# Nanobody edits against a HicB-like antitoxin

The target is the HicB-like antitoxin of toxin-antitoxin system domain-containing protein from the Terrabacteria group.

Target sequence: MQKITSNLPLSYYMELKYQIILIPDPSGGYVATIEELPGCLSQGDSIEEALDNIAEAKELWLECTYENKQEIELPRTSGNFERYIIRYI

Starting nanobody, numbered sequentially: QVQLQESGGGLVQAGGSLRLSCAASERLSSILLIGWFRQAPGREREFLAQIFLSLGITYYAESVKDRTTISRDNAKNTVYLEMNNLNADDTGIYFCAATPRRSRKSYVGYDYWGQGTQVTVSS

Co-folded model of the target and the binder:
């Protein structure tokens, strides 16, 4: 069971470490996404920009979902720090 | 504004399969994401699957991953959800949702939702 209810504070979810998937876009730049958070993604011209943008998207995604009392899936990969991997094509 | 219309619901026998269609009012190339959700009576809406259309990358909820497939037909502007081995717990209203491509850099959730199609699994 990877889902939990919203009986924990928002700060608990904001501290979770989700794996970020970076995907080079053939038209240029990068897409960043967090698979456990449906619809949460960003774009950037560089890896750094995409990572900055996905951090903002994650915060908004969690805040909105939390305030709507909807389930938030926990990270499928465990760890004490944020990571990213690059997925080609 | 993107309009979405689900179809393919109805009565299905337990152990059977379903194939739902999500027809979009715009070309799929102008849409970033399409996802499928369902809602059973008295329960909250549940995520099932999503597809990132430009790259064809899919993601599935763990609870249905082993029996569910999301796919697309660009010529028909349509995304499909197939689910096998149906049981009574699969009864509910199935929705597709979309986020169109935009010039913005960050996307949070799904912007447009269909009206839903009822799936009823009989035992």
């Amino acid at each position: 069971m990877q889902k939990i209810t919203s009986n924990l504070p928002l700060s608990y979810y904001m501290e979770l470490k989700y794996q970020i998937i970076l995907i080079p876009d053939p038209s240029g730049g990068y897409v960043a996404t967090i698979e456990e958070l449906p619809g949460c993604l960003s774009q950037g011209d560089s890896i750094e920009e995409a990572l900055d943008n996905i951090a903002e998207a994650k915060e908004l995604w969690l805040e909105c979902t939390y305030e709507n009392k909807q389930e938030i899936e926990l990270p499928r990969t465990s760890g004490n720090f944020e990571r990213y991997i690059i997925r080609y094509i | 504004q993107v309009q979405l219309q689900e179809s393919g619901g109805g009565l299905v026998q337990a152990g059977g399969s379903l194939r739902l269609s999500c027809a979009a009012s715009e070309r799929l190339s102008s849409i970033l994401l399409i996802g499928w959700f369902r809602q059973a009576p008295g329960r909250e809406r549940e995520f099932l699957a999503q597809i990132f259309l430009s790259l064809g990358i899919t993601y599935y909820a763990e609870s249905v991953k082993d029996r569910t497939t999301i796919s697309r037909d660009n010529a028909k502007n349509t995304v499909y959800l197939e689910m096998n081995n149906l049981n009574a717990d699969d009864t509910g209203i199935y929705f597709c949702a979309a986020t169109p491509r935009r010039s913005r850099k960050s996307y949070v959730g799904y912007d447009y939702w269909g009206q839903g199609t009822q799936v009823t699994v009989s035992s």

All structures and outcomes here are predictions, and none rests on a binding measurement.

## Y107H

Y107H, in CDR3, ranks worse than the starting design. Tyr107 lies against Leu41 on a target strand, and their backbones share a hydrogen bond. His107 only grazes target Ser42, the pose shifts, and binder Lys105 loses its bonds to target Gln43 and Glu49. The smaller, more polar ring probably covers the leucine less well.

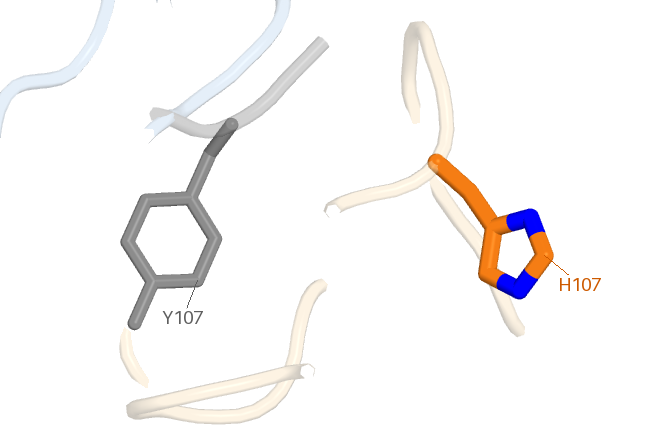
Y107H with the old binder laid onto the new pose, old side chain gray and new orange; target residues, blue in close-ups, are too distant to draw. These views use one predicted model apiece and draw its polar contacts as dashes; some don't hold up in repeat predictions, and the text doesn't count them.

## L33M, S106D and Y110F

This candidate ranks far worse, with no reliable pose. Originally, CDR1 Leu33 contacts target Gly39 and Leu41, CDR3 Ser106 hydrogen-bonds to the backbone of target Asn53, and Tyr110 covers target Pro38 and Gly39. Aspartate near target Glu56 could be unfavorable, but the edits are not separated.

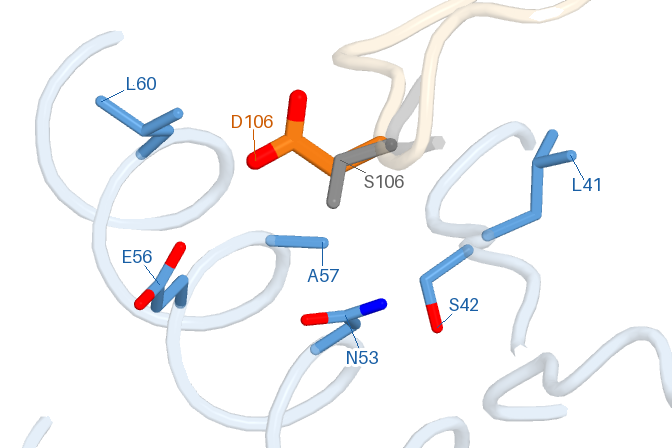
S106D near target Asn53, Glu56 and Ala57.

## L32R, Y59K and G109F

Together these edits rank far worse and leave the pose uncertain. They replace CDR1 Leu32, which touches target Leu41; CDR2 Tyr59, which hydrogen-bonds to target Glu73 and Arg76; and CDR3 Gly109, whose backbone pairs with target Gly39. Added charge or crowding could be responsible.

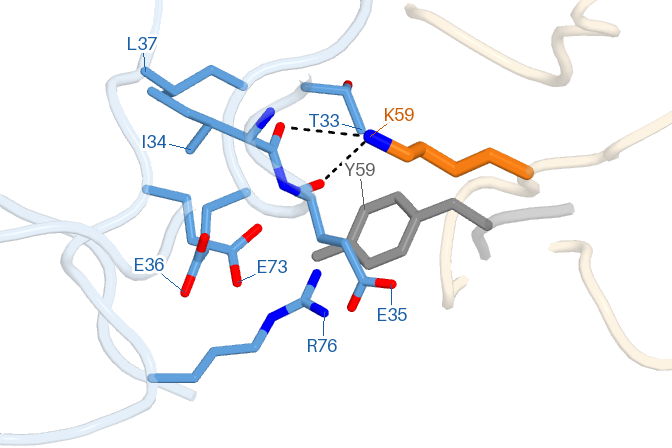
Y59K with target Glu35, Glu36, Glu73 and Arg76.

## R101K, K105N and Y110H

These CDR3 edits give a worse-ranking candidate that cannot be placed confidently. Binder Arg101 only brushes target Gln43, whereas Lys105 forms salt bridges with target Asp45 and Glu49, which neutral asparagine cannot replace. Histidine also changes the ring over target Pro38.

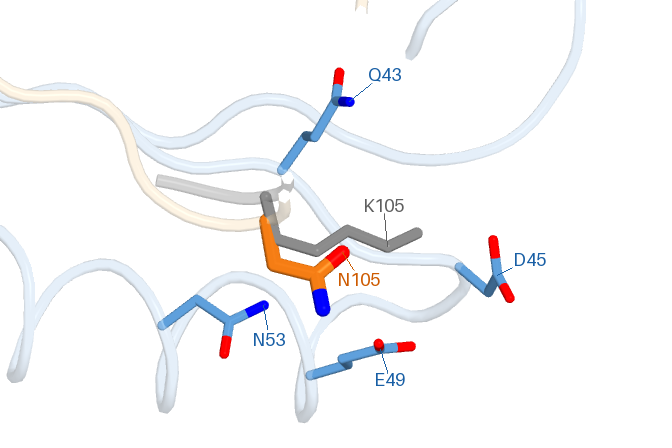
K105N beside target Gln43, Asp45 and Glu49.

## K105R, G109Q and Y110T

The ranking is far worse with this combination, and no dependable pose emerges. Arginine preserves the binder's charge at 105, so suspicion falls more on the side chain added by target Gly39 or the ring removed from target Pro38.

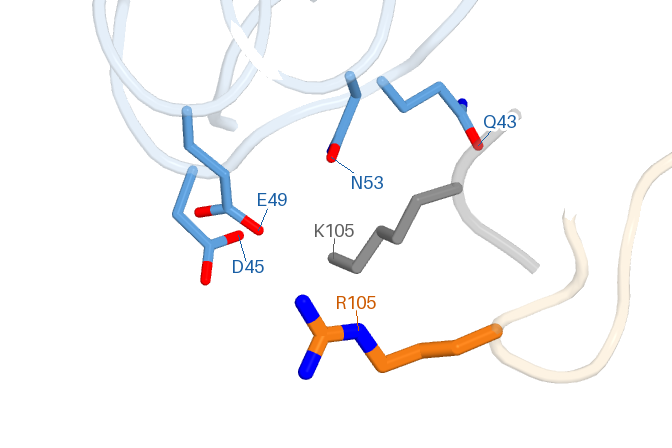
K105R laid onto the earlier pose, with target Gln43, Asp45 and Glu49.

## Y107R

Y107R ranks worse, and its placement is uncertain. As with histidine, the result suggests that target Leu41 favors tyrosine's broad ring over a more polar partner.

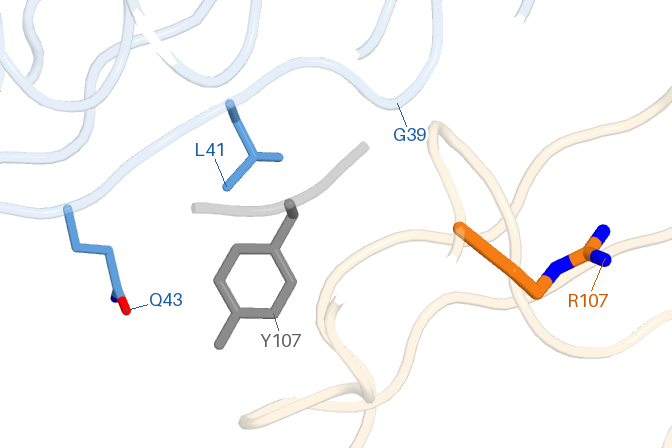
Y107R laid onto the earlier pose, with target Gly39, Leu41 and Gln43.

## F52L

F52L, in CDR2, ranks better and becomes the best design so far. Phe52 rests on target Val31, while the smaller leucine hardly reaches it. The contacts do not explain the gain, though the ring is evidently dispensable.

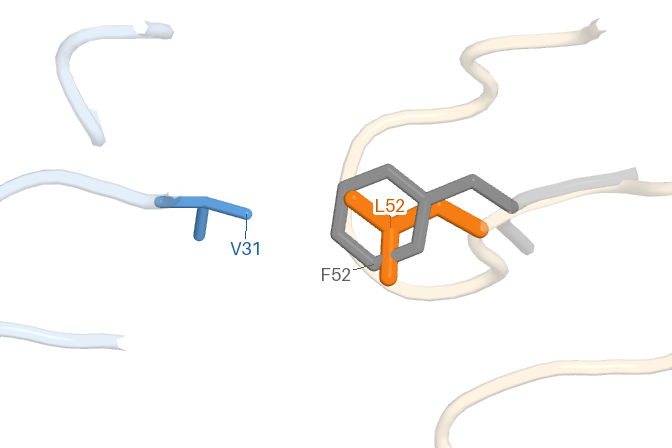
F52L beside target Val31.

## Y59L, S106E and V108I

This candidate ranks about level with the F52L design, which is retained. Binder Leu59 still touches target Glu35 but lacks tyrosine's hydrogen bonds. Glu106 trades serine's hydrogen bond for packing on the target helix at Asn53, Glu56 and Ala57, bringing like charges close. Ile108 keeps valine's contacts with target Ala57, Leu60 and Trp61 and adds a backbone bond to Gly39. Gains and losses may cancel.

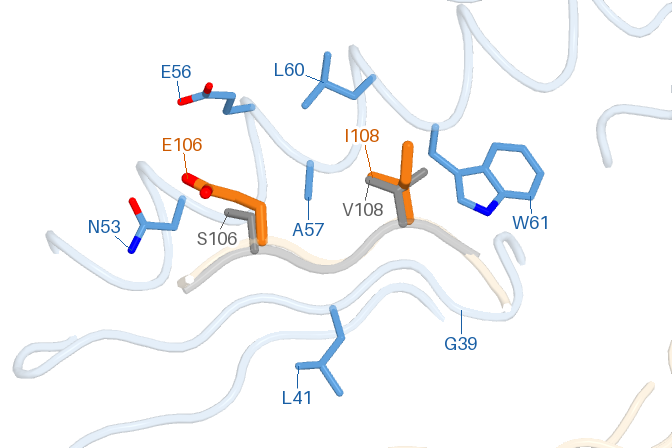
V108I and S106E with target Asn53, Glu56, Ala57, Leu60 and Trp61.

## Q50L, Y107W and V108Y

These edits rank far worse. In CDR2, Leu50 cannot make glutamine's hydrogen bond to the backbone of target Gly39. The pose shifts, with binder Trp107 leaving target Leu41 for Cys64 and Tyr108 retaining only target Trp61. The larger rings may not fit between the target's strand and helix.

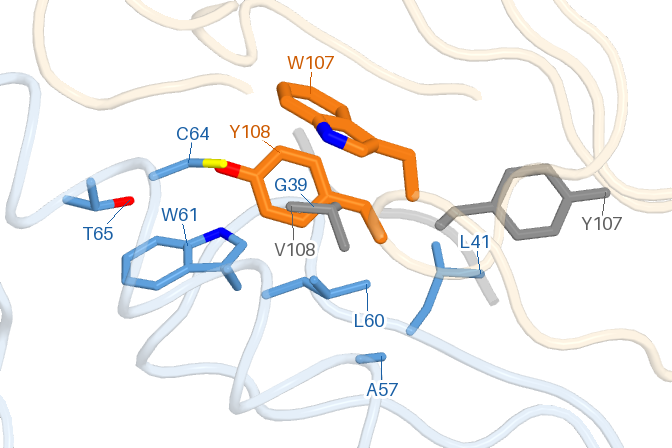
V108Y and Y107W with target Leu41, Trp61 and Cys64.

## L33H, Y107R and V108I

The candidate carrying these edits ranks far worse. In a shifted pose, binder His33 touches target Leu41 instead of Gly39, and Ile108 slides from target Trp61 toward Glu56. Arg107 leaves target Leu41, pairs with the backbone of Gln43 and forms salt bridges with Asp45 and Glu49, taking the role Lys105 has in the starting design. The new salt bridges apparently do not compensate for the displaced loop.

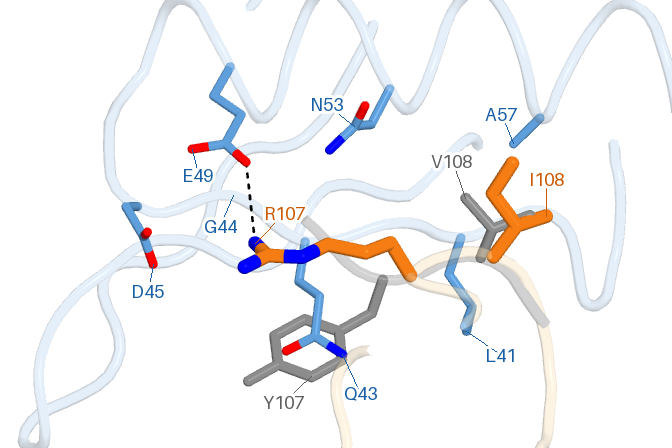
Y107R and V108I, with the old binder laid onto the new pose, near target Gln43, Asp45 and Glu49.

## L55R

L55R, in CDR2, leaves the ranking essentially unchanged and is not kept. Leu55 contacts target Ile23, Val31 and Ile89. Arginine stays on Ile23, reaches target Pro26 and hydrogen-bonds to the backbone of Pro24. Polar contacts, including new ones elsewhere, may offset the lost hydrophobic packing.

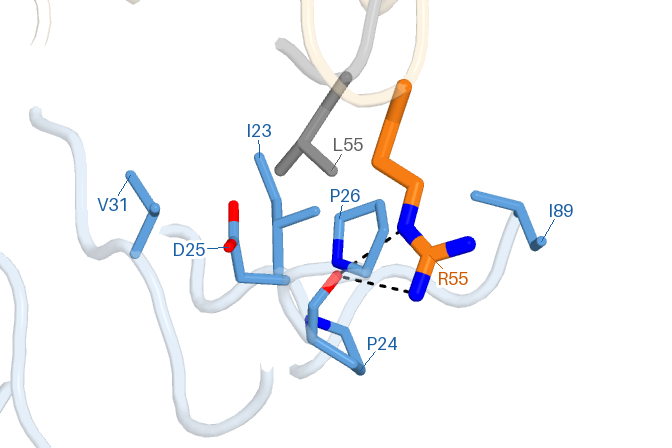
L55R with target Ile23, Pro24, Pro26, Val31 and Ile89.

## Y110A

Y110A ranks far worse. Alanine makes no stable contact in place of the ring on target Pro38 and Gly39. The pose shifts, and framework Tyr60 and Glu62 lose contacts with target Arg76, suggesting that the ring helps orient the whole nanobody.

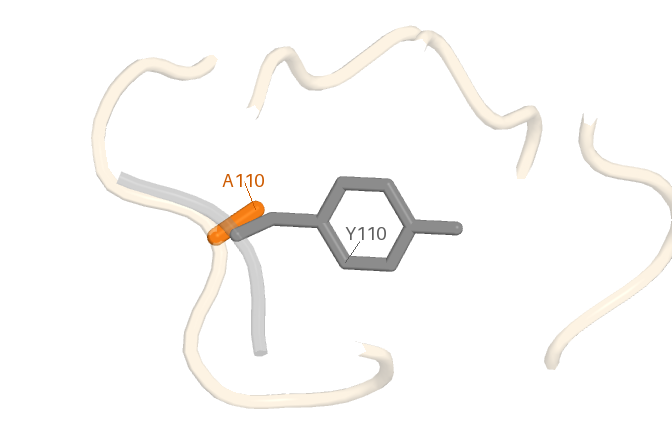
Y110A with the old binder laid onto the new pose and no target residue near enough to draw.

## L33A

Shortening Leu33 to alanine also ranks far worse. Its contact with target Gly39 disappears, leaving a faint touch on Leu41. The nanobody moves, and binder Gln50 loses its hydrogen bond to Gly39. Leucine probably fills space left open by the target's glycine.

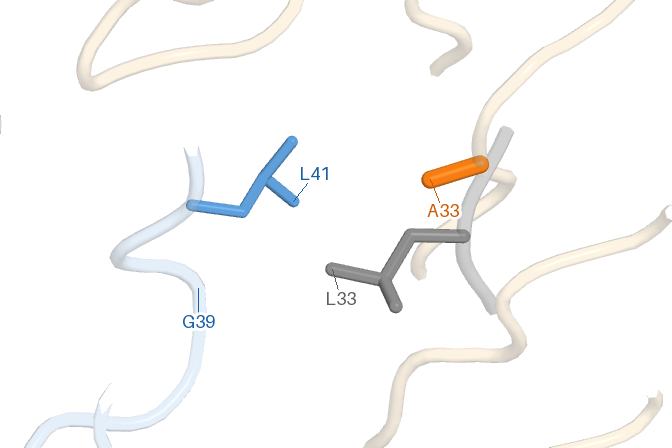
L33A near target Gly39 and Leu41.

## Y110F

Alone, Y110F ranks better and joins F52L in the best design so far. Phenylalanine keeps the packing on target Pro38 and Gly39, so this nonpolar spot seems to need the ring without its hydroxyl. The earlier loss with L33M and S106D is therefore unlikely to stem from Y110F itself.

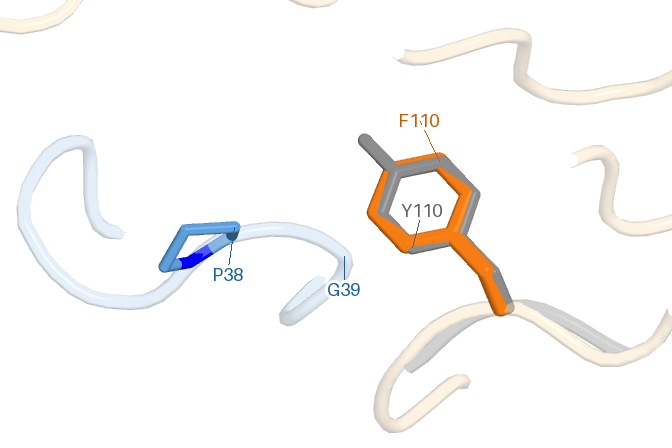
Y110F against target Pro38 and Gly39.

## L52N, S106V and V108A

This combination ranks far better and is carried forward. Binder Val106 exchanges serine's hydrogen bond for packing on target Asn53, Glu56 and Ala57, without the charge that glutamate brings. Ala108 gives up target Ala57 but keeps Leu60 and Trp61. Asn52 scarcely touches target Leu41, which Leu52 contacts in the preceding design, and binder Leu55 regains target Ile23. Moving bulk from 108 to 106 may seat CDR3 better on the helix, but no edit can be credited alone.

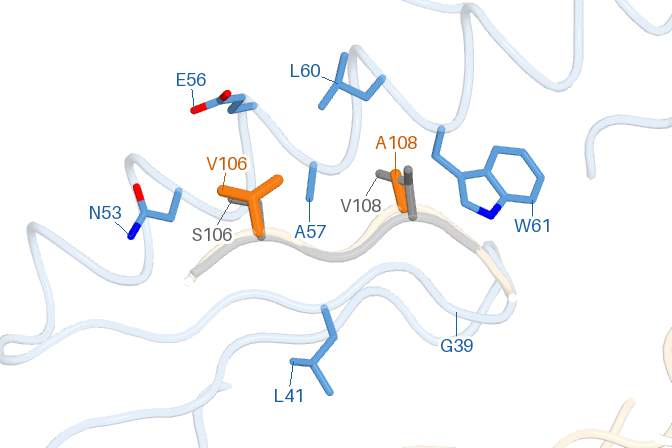
S106V and V108A with target Asn53, Glu56, Ala57, Leu60 and Trp61.

## I57L

I57L, in CDR2, ranks about the same and is not adopted. Both side chains contact target Ile23 and Ile89, so this hydrophobic patch appears indifferent to their branching.

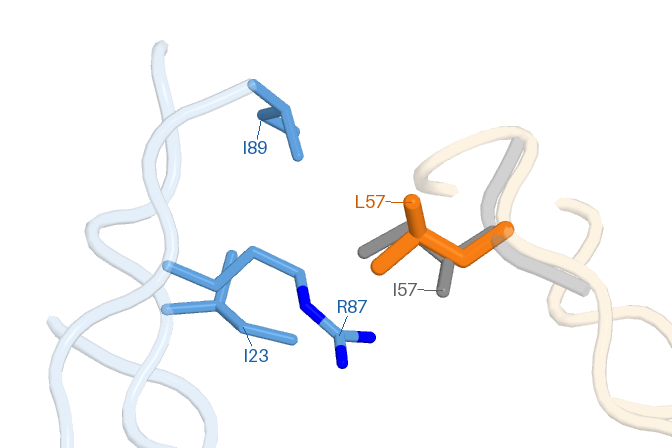
I57L beside target Ile23 and Ile89.

## I57T, Y107H and G109S

With these edits the candidate ranks far worse. Binder Thr57 leaves target Ile23 and Ile89 and only skims Glu35. His107 keeps its contacts with target Leu41, and Ser109 its backbone bond to target Gly39. Lost hydrophobic packing is a plausible cause, although Y107H also ranks worse alone and serine's contribution is unresolved.

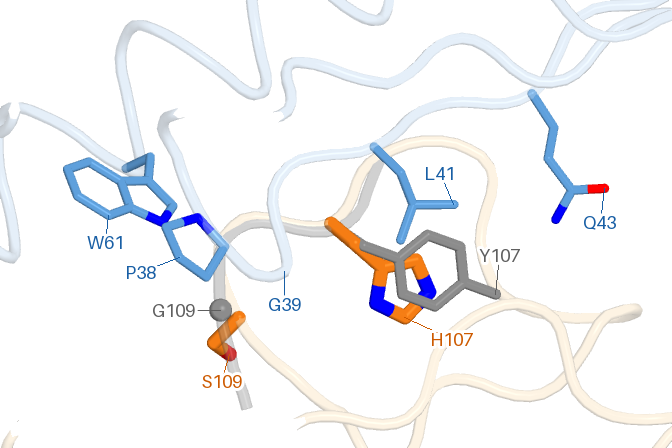
Y107H and G109S with target Pro38, Gly39 and Leu41.

## What the predictions favor

The best design overall carries F52N (by way of leucine), S106V, V108A and Y110F. It ranks far better than the start and has a confidently predicted interface.

Final sequence: QVQLQESGGGLVQAGGSLRLSCAASERLSSILLIGWFRQAPGREREFLAQINLSLGITYYAESVKDRTTISRDNAKNTVYLEMNNLNADDTGIYFCAATPRRSRKVYAGFDYWGQGTQVTVSS

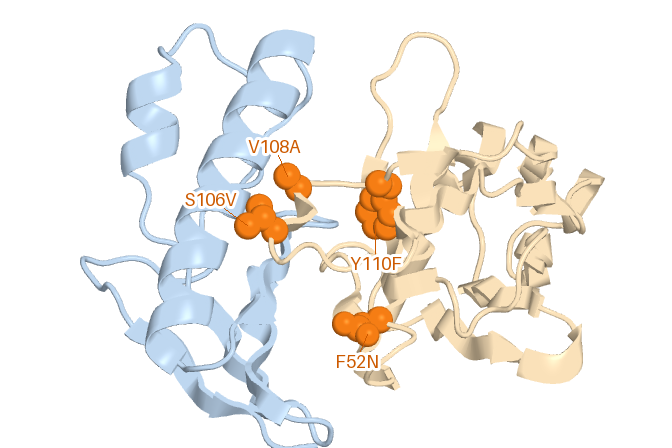
The final complex, target pale blue and binder pale orange, with side chains that differ from the start as orange spheres.

The predictions favor a CDR3 that follows the target's strand, with backbone bonds from binder positions 105, 107 and 109 to Gln43, Leu41 and Gly39. Lys105 supplies a positive charge for target Asp45 and Glu49, Tyr107 covers target Leu41, and Phe110 covers target Pro38 and Gly39. Facing the target helix, the favored pairing is valine at 106 and alanine at 108, adopted together with asparagine at 52.

Outside CDR3, binder Leu33 and Gln50 meet target Gly39, and isoleucine or leucine at 57 suits target Ile23 and Ile89. Tyr59 and Glu62 engage target Arg76. Position 55 accepts leucine or arginine, and position 52 needs no ring.

The clearest edits to avoid are alanine at 33 or 110 and histidine or arginine at 107. Replacing Gly109, enlarging 107 and 108 together, or making 57 polar also accompanies worse rankings, though only alongside other edits.